# A nanobody against Drosophila Diedel

The target is the Drosophila protein Diedel: MLFLSPLPQWLLLWLGLGTLLQQLRPTDGVCCPSRAIAFQLIDREDDCRLYDAKQSQNGICTMSICDDGTAVRGTYCGKGPCNIFGCNCENGCRKGNPLQIFQDYFGDYHIRQLHFV

The starting binder is a 118-residue nanobody: QVQLVETGGGLVQAGGSLRLSCATSGFRVKLNDAGWYRQAPGKERELVASINTGGRIEYADSVKGRFTISRDNAKNTISLEMNSLKPDDTAVYYCNINDLLRGFEENWGQGTQVTVSS

A model of the two together, with the target as the first chain:
């Protein structure tokens, strides 16, 4: 009857090398970048400036948010001050699921087609 | 800069009516959940009425049928019409706005006193 053969030794070496390379990645400081999103407006009387967002040629709103769904204050998404690269922010990053938070708050009566860009 | 200013409070006899108004600046009332809260002396602040960004309204049981919350997006105001007032309605009334884009900071005005005499 057929037996499951052990994995070939070269395949095990490749798997081990993959995990080793991930372990060797340089450890950077914790950085708190913003995320760019896009969405459409449902109400024709609204414009993207209602969200402090930019309007693209196709009437799509774009803006940058932090992971907790809030607008970026300044350049980075730290709870407190960050270094000049946006890293090692005091008290860490503002965290959450940005698309879910943004969509849950504004709902299907304000926005649609919310996505990262 | 954001501001909330409550007006319309005062002294009224039981059975009377008042209309509270919350003038807002720096907010886009259309995009925010808003509500009226009240705090009587020695008690915790309690929700009176709320209206979400989609227009869904909720009332505390103690005011249902007597109070009406409304929102005017063009004037950027939130109002509370209070009818059939009772002495138990005596409190400082506050409006509040929850603004996702500003990070859900507590945004309370100074409040307006409502006093209902027997």
């Amino acid at each position: 009857m057929l037996f499951l053969s052990p994995l070939p030794q070269w395949l095990l070496l490749w798997l081990g090398l993959g995990t080793l390379l991930q372990q060797l990645r340089p450890t950077d400081g914790v950085c708190c970048p913003s995320r760019a999103i896009a969405f459409q407006l449902i109400d024709r009387e609204d414009d993207c400036r209602l969200y402090d967002a930019k309007q693209s040629q196709n009437g799509i709103c774009t803006m940058s948010i932090c992971d907790d769904g809030t607008a970026v204050r300044g350049t980075y998404c730290g709870k407190g001050p960050c270094n000049i690269f946006g890293c090692n922010c005091e008290n860490g990053c503002r965290k959450g699921n940005p698309l879910q938070i943004f969509q849950d708050y504004f709902g299907d009566y304000h926005i649609r087609q919310l996505h990262f860009v | 800069q954001v501001q909330l200013v409550e007006t319309g409070g005062g002294l009224v006899q039981a059975g009377g009516s008042l209309r509270l108004s919350c003038a807002t600046s720096g907010f886009r009332v259309k995009l925010n959940d808003a509500g009226w809260y009240r705090q009587a002396p020695g008690k915790e602040r309690e929700l009176v009425a709320s209206i979400n960004t989609g227009g869904r309204i909720e009332y505390a049981d103690s005011v249902k049928g007597r109070f009406t919350i409304s929102r005017d997006n063009a004037k950027n105001t939130i109002s509370l019409e209070m009818n059939s007032l009772k002495p138990d309605d005596t409190a400082v009334y506050y409006c509040n706005i929850n603004d996702l884009l500003r990070g859900f900071e507590e945004n309370w005005g100074q409040g307006t006193q409502v006093t209902v005499s027997s």

The site is largely helical, with a hydrophobic patch formed by target L50, Y51, I101, F102, Y105 and F106. Target loops supply the acids D43, D46 and D52, the stretch from D68 to A71, and Y109 and H110. The nanobody meets this surface with CDR1 (around positions 28–33), CDR2 (around 53) and CDR3 (around 98–104). Both chains are numbered sequentially, without an antibody numbering scheme.

All structures and outcomes here come from computation, not experiment. Each trial applies mutations to the parent sequence, meaning the best binder so far, and is compared with it.

## The acidic edge and CDR3

Trial 1 makes K30→N/L100→N/L101→Y, and the binder is predicted to hold the target far more loosely. In the parent sequence, K30 forms salt bridges with target D43 and D46, while the two leucines cover much of the hydrophobic patch. The variant has no reliable pose. Removing a charge and putting a polar amide against hydrophobic residues could both contribute.

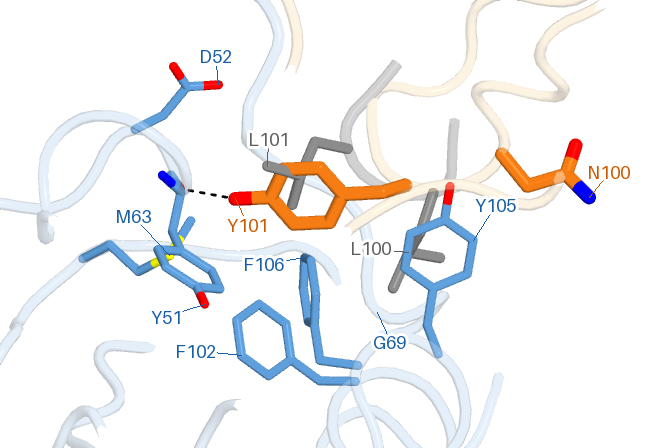
L100→N and L101→Y near target Y51, F102, Y105 and F106, with old side chains gray, new ones orange and target residues blue. Dashes in these pictures mark polar contacts in a single prediction; the text goes by what most predictions agree on, which may be fewer bonds.

Consider trial 2, K30→F/N98→D/L101→Y. It greatly hurts predicted binding, and again the complex cannot be modelled with confidence. Phenylalanine cannot replace the lysine's salt bridges, and tyrosine may be too bulky where binder L101 sits against target Y51 and F106. Binder N98 hydrogen-bonds to target Y105 through its backbone, so the effect of aspartate is harder to judge.

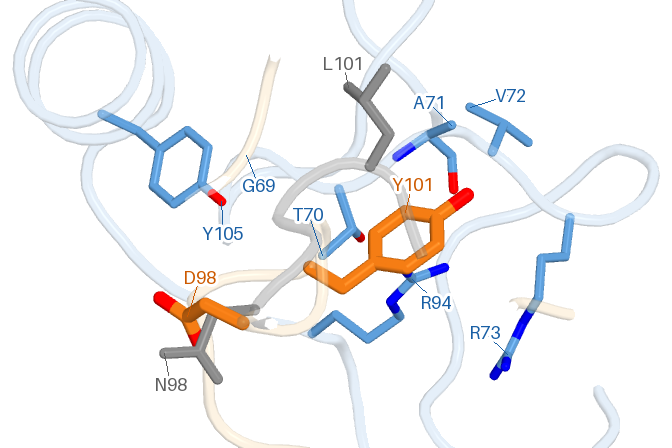
L101→Y and N98→D laid onto the parent's pose, near target G69, T70, A71 and Y105.

In trial 3, L31→F/L101→M/G103→R is a large loss for predicted binding. Binder L31 normally nestles among target L50, Y51, F106 and H110, while G103 only grazes target T70. All three replacements need more room or a different shape, though without a trustworthy pose any clash is conjecture.

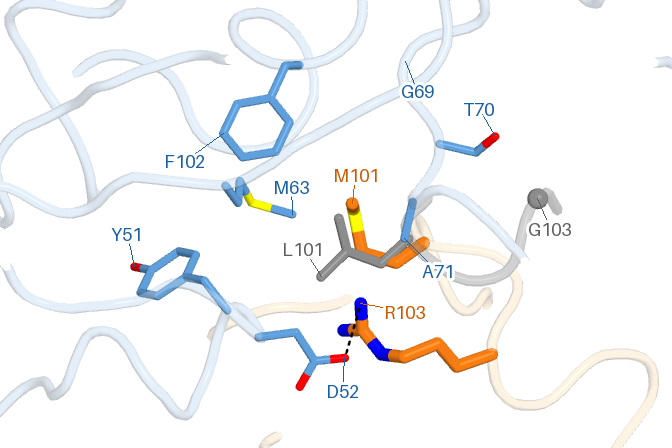
L101→M and G103→R near target Y51, G69, T70, A71 and F102.

## Around target Y105 and L50

Trial 4 tries L31→I/N32→L/T53→S, and modelled binding rises. I31 keeps the leucine's target partners. L32 rests against target Y105, which the asparagine hardly reached. S53 retains its hydrogen bonds to the backbone of target Y105 and to H110, and trades one with Y109 for another with H110.

Binder R28 loses its hydrogen bond to the target L50 backbone, and K30 stops packing against target H110. Extra hydrophobic cover on target Y105 plausibly helps, but no mutation is isolated. All three carry forward into the new parent sequence.

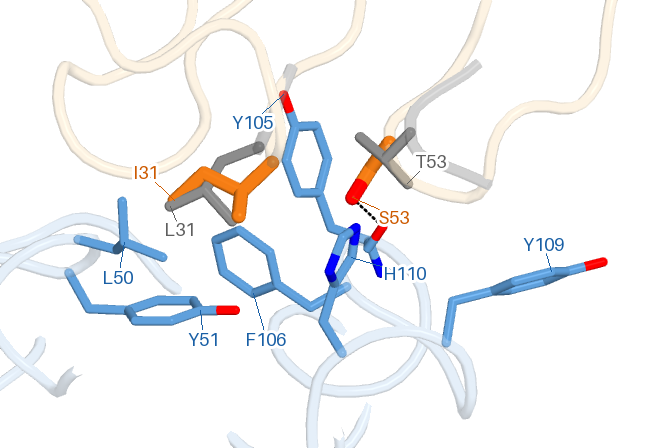
L31→I and T53→S among target L50, Y51, Y105, F106, Y109 and H110.

Trial 5 evaluates D99→R/L100→A/G103→R, which sharply weakens predicted binding and leaves no dependable pose. Binder L100 spans target G69, I101, F102 and Y105, a reach alanine lacks. The two arginines also make CDR3 bulkier and more positive at positions that had scarcely touched the target.

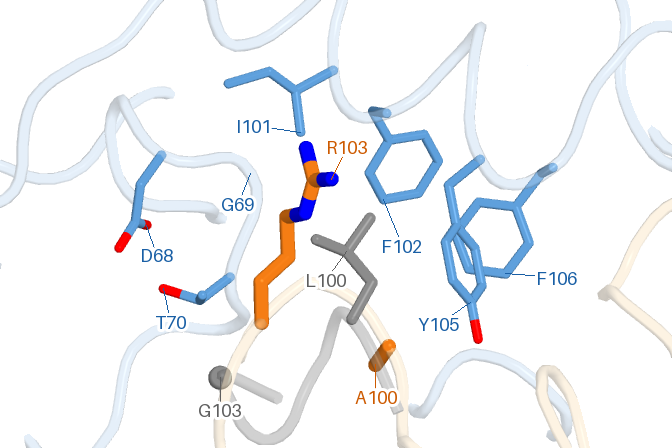
L100→A and G103→R laid onto the parent's pose, near target G69, T70, I101, F102 and Y105.

With R28→H/A34→V/N98→A in trial 6, the binder is expected to bind more tightly. Like the arginine, H28 lies on target L50 and hydrogen-bonds to the backbone of target R49, but the salt bridge to target D52 goes. A98 keeps the backbone hydrogen bond to target Y105, and position 34 has no steady contact before or after. Binder K30 loses its backbone bond to target H110.

These contacts do not explain the gain. All three mutations join the parent sequence.

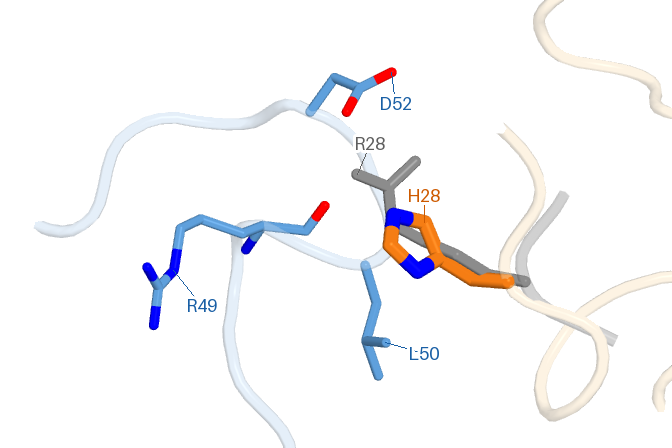
R28→H beside target R49, L50 and D52.

## CDR2 and the rim of the patch

Trial 7 brings us to S53→K/G54→Y/L100→M. It badly hurts predicted binding, and the nanobody shifts on the target. K53 keeps the bond to the target Y105 backbone but no longer hydrogen-bonds to target H110. Y54 leans on target Y109, while M100 makes none of the leucine's contacts.

Binder F27 now reaches target Y51 and F106, but K30 loses its salt bridge to target D43. The new contacts apparently cannot pay for those given up.

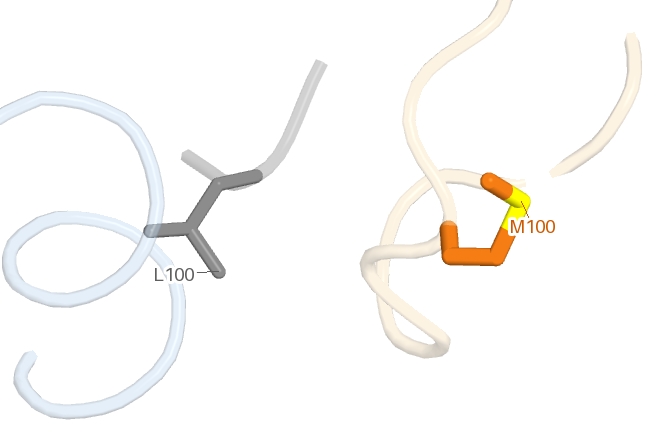
L100→M with the old binder laid onto the new pose, and no target residue close enough to draw.

In trial 8, K30→D/D33→E/G103→K is a heavy loss for computed binding, with no convincing pose. Aspartate at binder position 30 would face target D43 and D46, likely turning attraction into repulsion. The other mutations lengthen a side chain lying on target Y105 and replace a flexible glycine, so charge reversal may not be the whole cause.

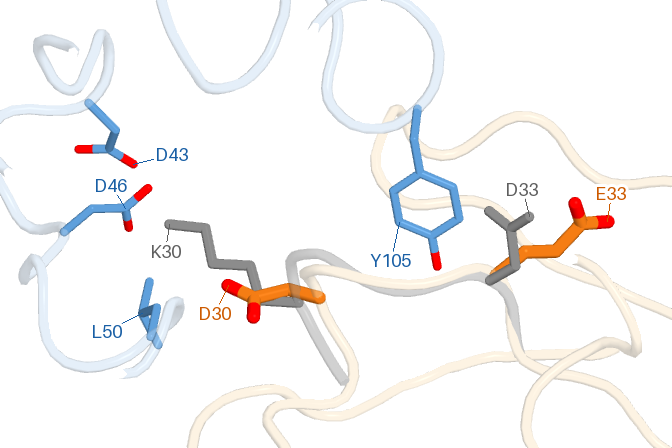
K30→D and D33→E laid onto the parent's pose, near target D43, D46, L50 and Y105.

Trial 9 tries G54→F/D99→V/G103→H, and modelled binding drops steeply. Each position goes from marginal contact to real packing: F54 on target Y109, V99 on target Y105 and H103 on target I101. Yet the pose moves, breaking binder K30's salt bridge to target D43 and H28's bond to the target R49 backbone. As in trial 7, an aromatic at position 54 accompanies a shift, which suggests that filling the rim can displace the binder.

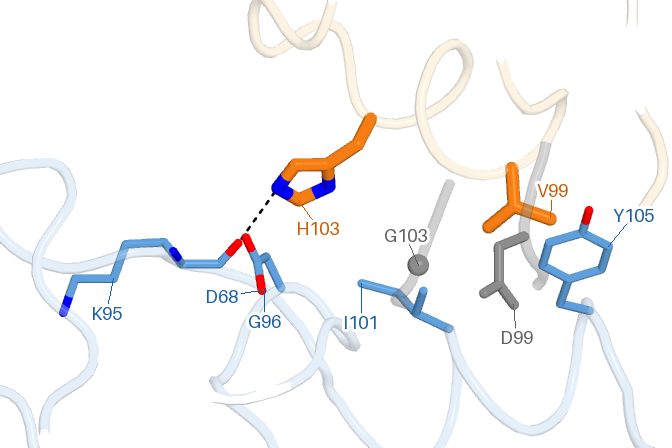
G103→H and D99→V, with the old binder laid onto the new pose, near target D68, I101 and Y105.

Trial 10 evaluates A98→V/D99→Y/L101→Y, which greatly reduces predicted binding. No pose is reliable. In the parent sequence, L101 fits against target Y51, F102 and F106 while its backbone pairs with that of target A71. Enlarging it and two nearby CDR3 residues may disturb both the packing and the pairing.

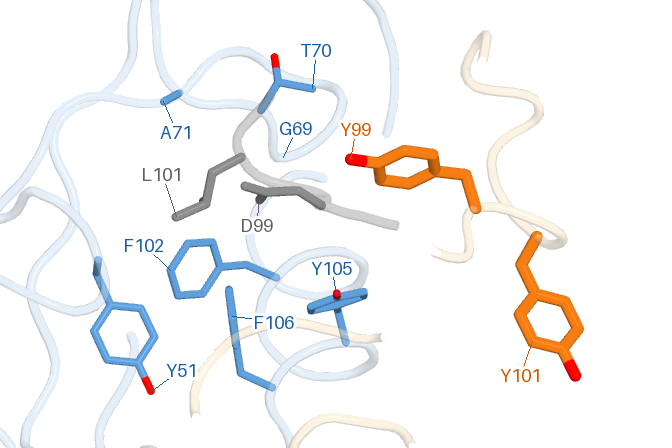
L101→Y and D99→Y laid onto the parent's pose, near target Y51, A71, F102, Y105 and F106.

## The aromatic cluster

With I31→L/L32→F/D33→N in trial 11, the binder is predicted to bind more loosely. F32 extends from target Y105 to F106, while L31 loses touch with F106. N33 keeps the aspartate's contacts with target Y105, and binder H28 loses its bond to the target R49 backbone. Leucine at 31 reached target F106 in the starting design, so the new ring may be crowding it here.

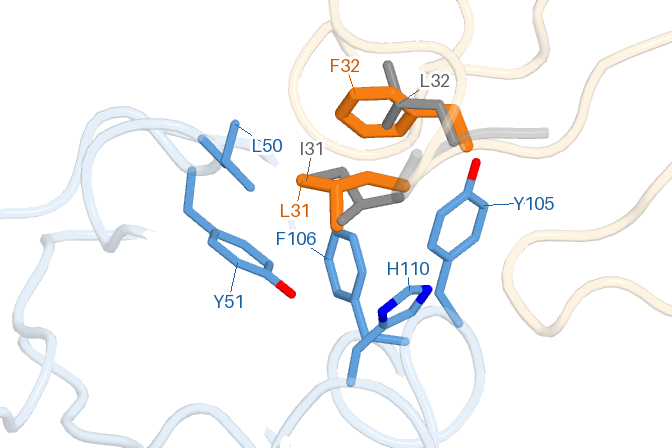
I31→L and L32→F against target L50, Y51, Y105, F106 and H110.

Now take trial 12, I31→Y/S53→P/L101→D. It severely hurts predicted binding, and the pose becomes uncertain. Tyrosine probably overfills the space held by binder I31. Proline has neither the hydroxyl nor the backbone NH that serine offers near target Y105 and H110. Aspartate would put a charge against the target's aromatic rings.

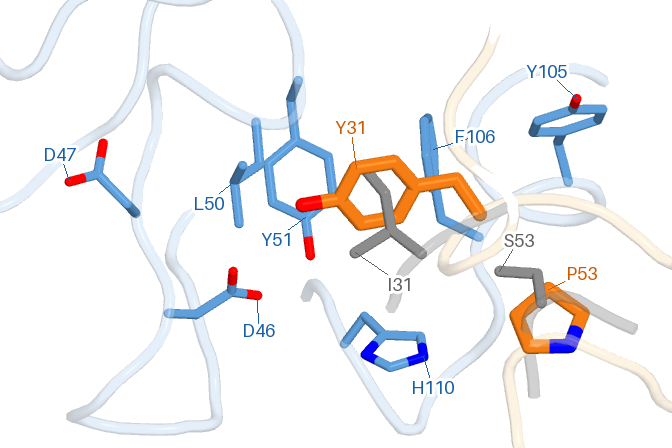
I31→Y and S53→P near target L50, Y51, Y105, F106 and H110.

In trial 13, L32→F/G103→K/F104→S is a major loss for expected binding. F32 again reaches target F106. K103 lies along target D68 and T70, hydrogen-bonding to the D68 backbone, and binder R102 gains a salt bridge to target D52.

However, S104 gives up the phenylalanine's packing on target Y105, binder L101 leaves target F102, and H28 loses its bond to target R49. Hydrophobic packing in the centre may be worth more than polar contacts at the edge.

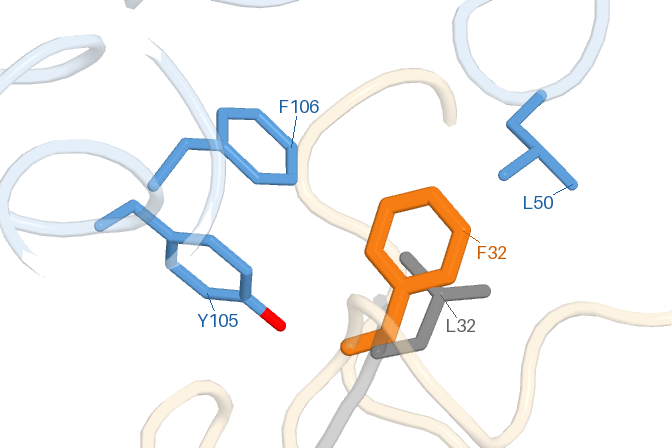
L32→F beside target L50, Y105 and F106.

Trial 14 tries H28→T/L32→N/A98→W, and modelled binding falls. T28 still touches target L50 but makes no bond to the target R49 backbone. N32 hydrogen-bonds to target Y105 in place of packing on it, and W98 simply keeps the backbone bond to that residue. The result fits a preference for leucine at 32, without isolating it.

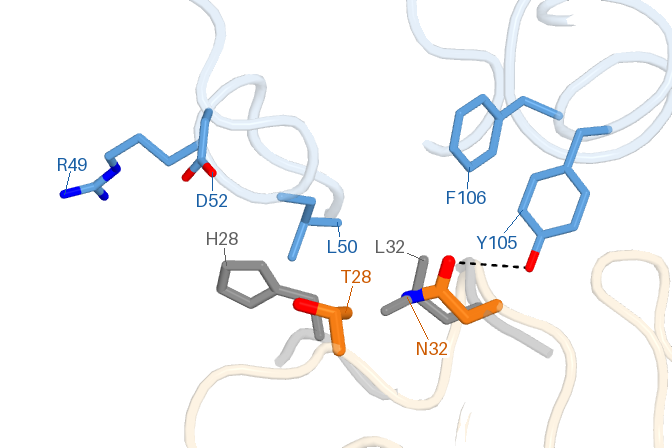
H28→T and L32→N near target R49, L50, D52, Y105 and F106.

Trial 15 evaluates I31→F/L100→I/G103→H, which strongly lowers predicted binding. As with the earlier aromatics at binder position 31, no credible pose emerges, suggesting limited room between target L50, Y51, F106 and H110. Isoleucine also branches closer to the backbone than leucine, which could hamper position 100's reach toward target I101 and F102.

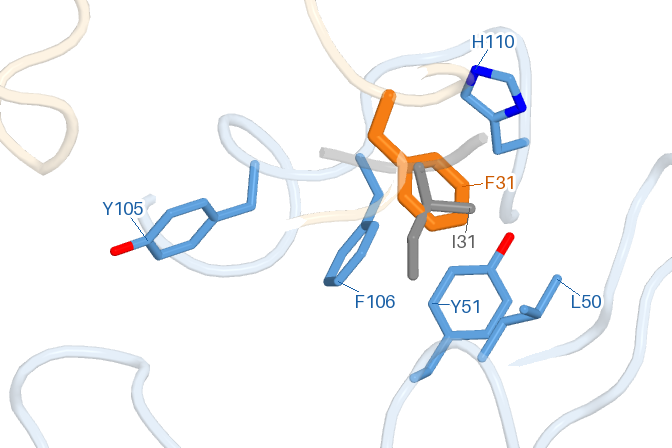
I31→F among target L50, Y51, Y105, F106 and H110.

With S53→V/A98→N/G103→P in trial 16, the binder is predicted to bind much more loosely. V53 packs on target Y105 and F106 and keeps its backbone bond to target H110, but loses the serine's side-chain hydrogen bonds. N98 keeps the backbone bond to target Y105, and P103 settles on target T70.

Although binder R102 pairs with target D52, L32 comes off target Y105 and L100 off target F102. Proline may be reshaping CDR3 while valine loosens CDR2.

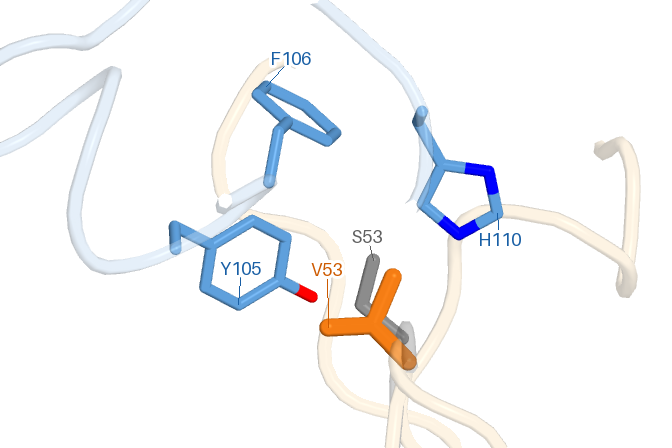
S53→V beside target Y105, F106 and H110.

In trial 17, I31→L/A98→R/L100→I is a large loss for predicted binding. L31 keeps all the isoleucine's partners, but I100 holds only target Y105, losing G69, I101 and F102. R98 no longer makes the backbone hydrogen bond to target Y105, and binder D33's bond and L32's packing there also go. The grip around that tyrosine seems to loosen as a whole.

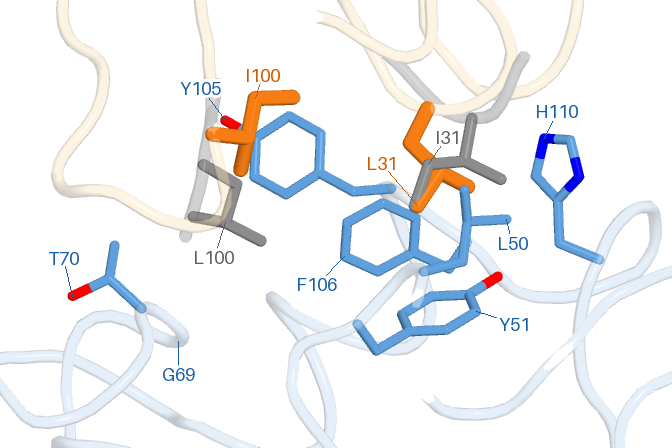
I31→L and L100→I near target L50, Y51, G69, Y105, F106 and H110.

## What the target wants from a binder

The best design comes from trial 6 and carries R28→H/L31→I/N32→L/A34→V/T53→S/N98→A. Its interface is modelled with confidence, and it is predicted to bind far better than the starting nanobody.

Its sequence is: QVQLVETGGGLVQAGGSLRLSCATSGFHVKILDVGWYRQAPGKERELVASINSGGRIEYADSVKGRFTISRDNAKNTISLEMNSLKPDDTAVYYCNIADLLRGFEENWGQGTQVTVSS

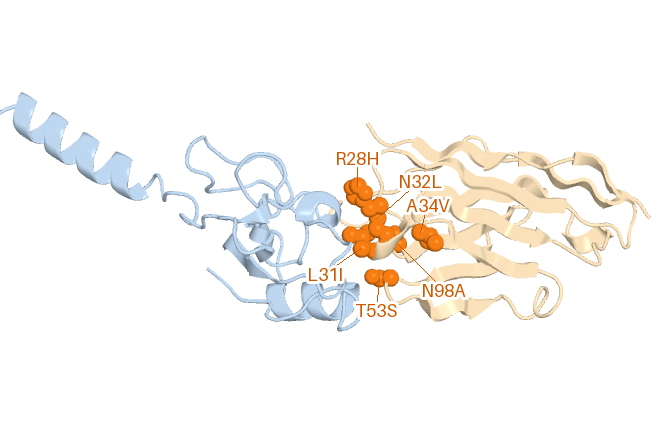
The final complex, with the target pale blue, the binder pale orange and side chains that differ from the start as orange spheres.

Because mutations always came in groups, preferences at single positions are inferences. The predictions favor medium-sized aliphatic side chains on the hydrophobic patch: isoleucine at binder position 31, or less favorably leucine, and leucine at both 100 and 101. Target Y105 is the hub, covered by binder L32, D33, S53, L100 and F104 and hydrogen-bonded by the backbones of 33 and 98.

Around that centre, the predictions favor lysine at binder position 30, facing target D43 and D46, and a small hydroxyl side chain at 53, near target H110. Histidine at 28 and alanine at 98 suffice, and a salt bridge to target D52 appears dispensable.

They disfavor aromatics at binder positions 31, 54 and 101, loss of the positive charge at 30, and even conservative replacements for L100 or L101. Every variant that replaces D99 or G103 also fares much worse, so added contacts at the rim are best avoided if they disturb the central packing.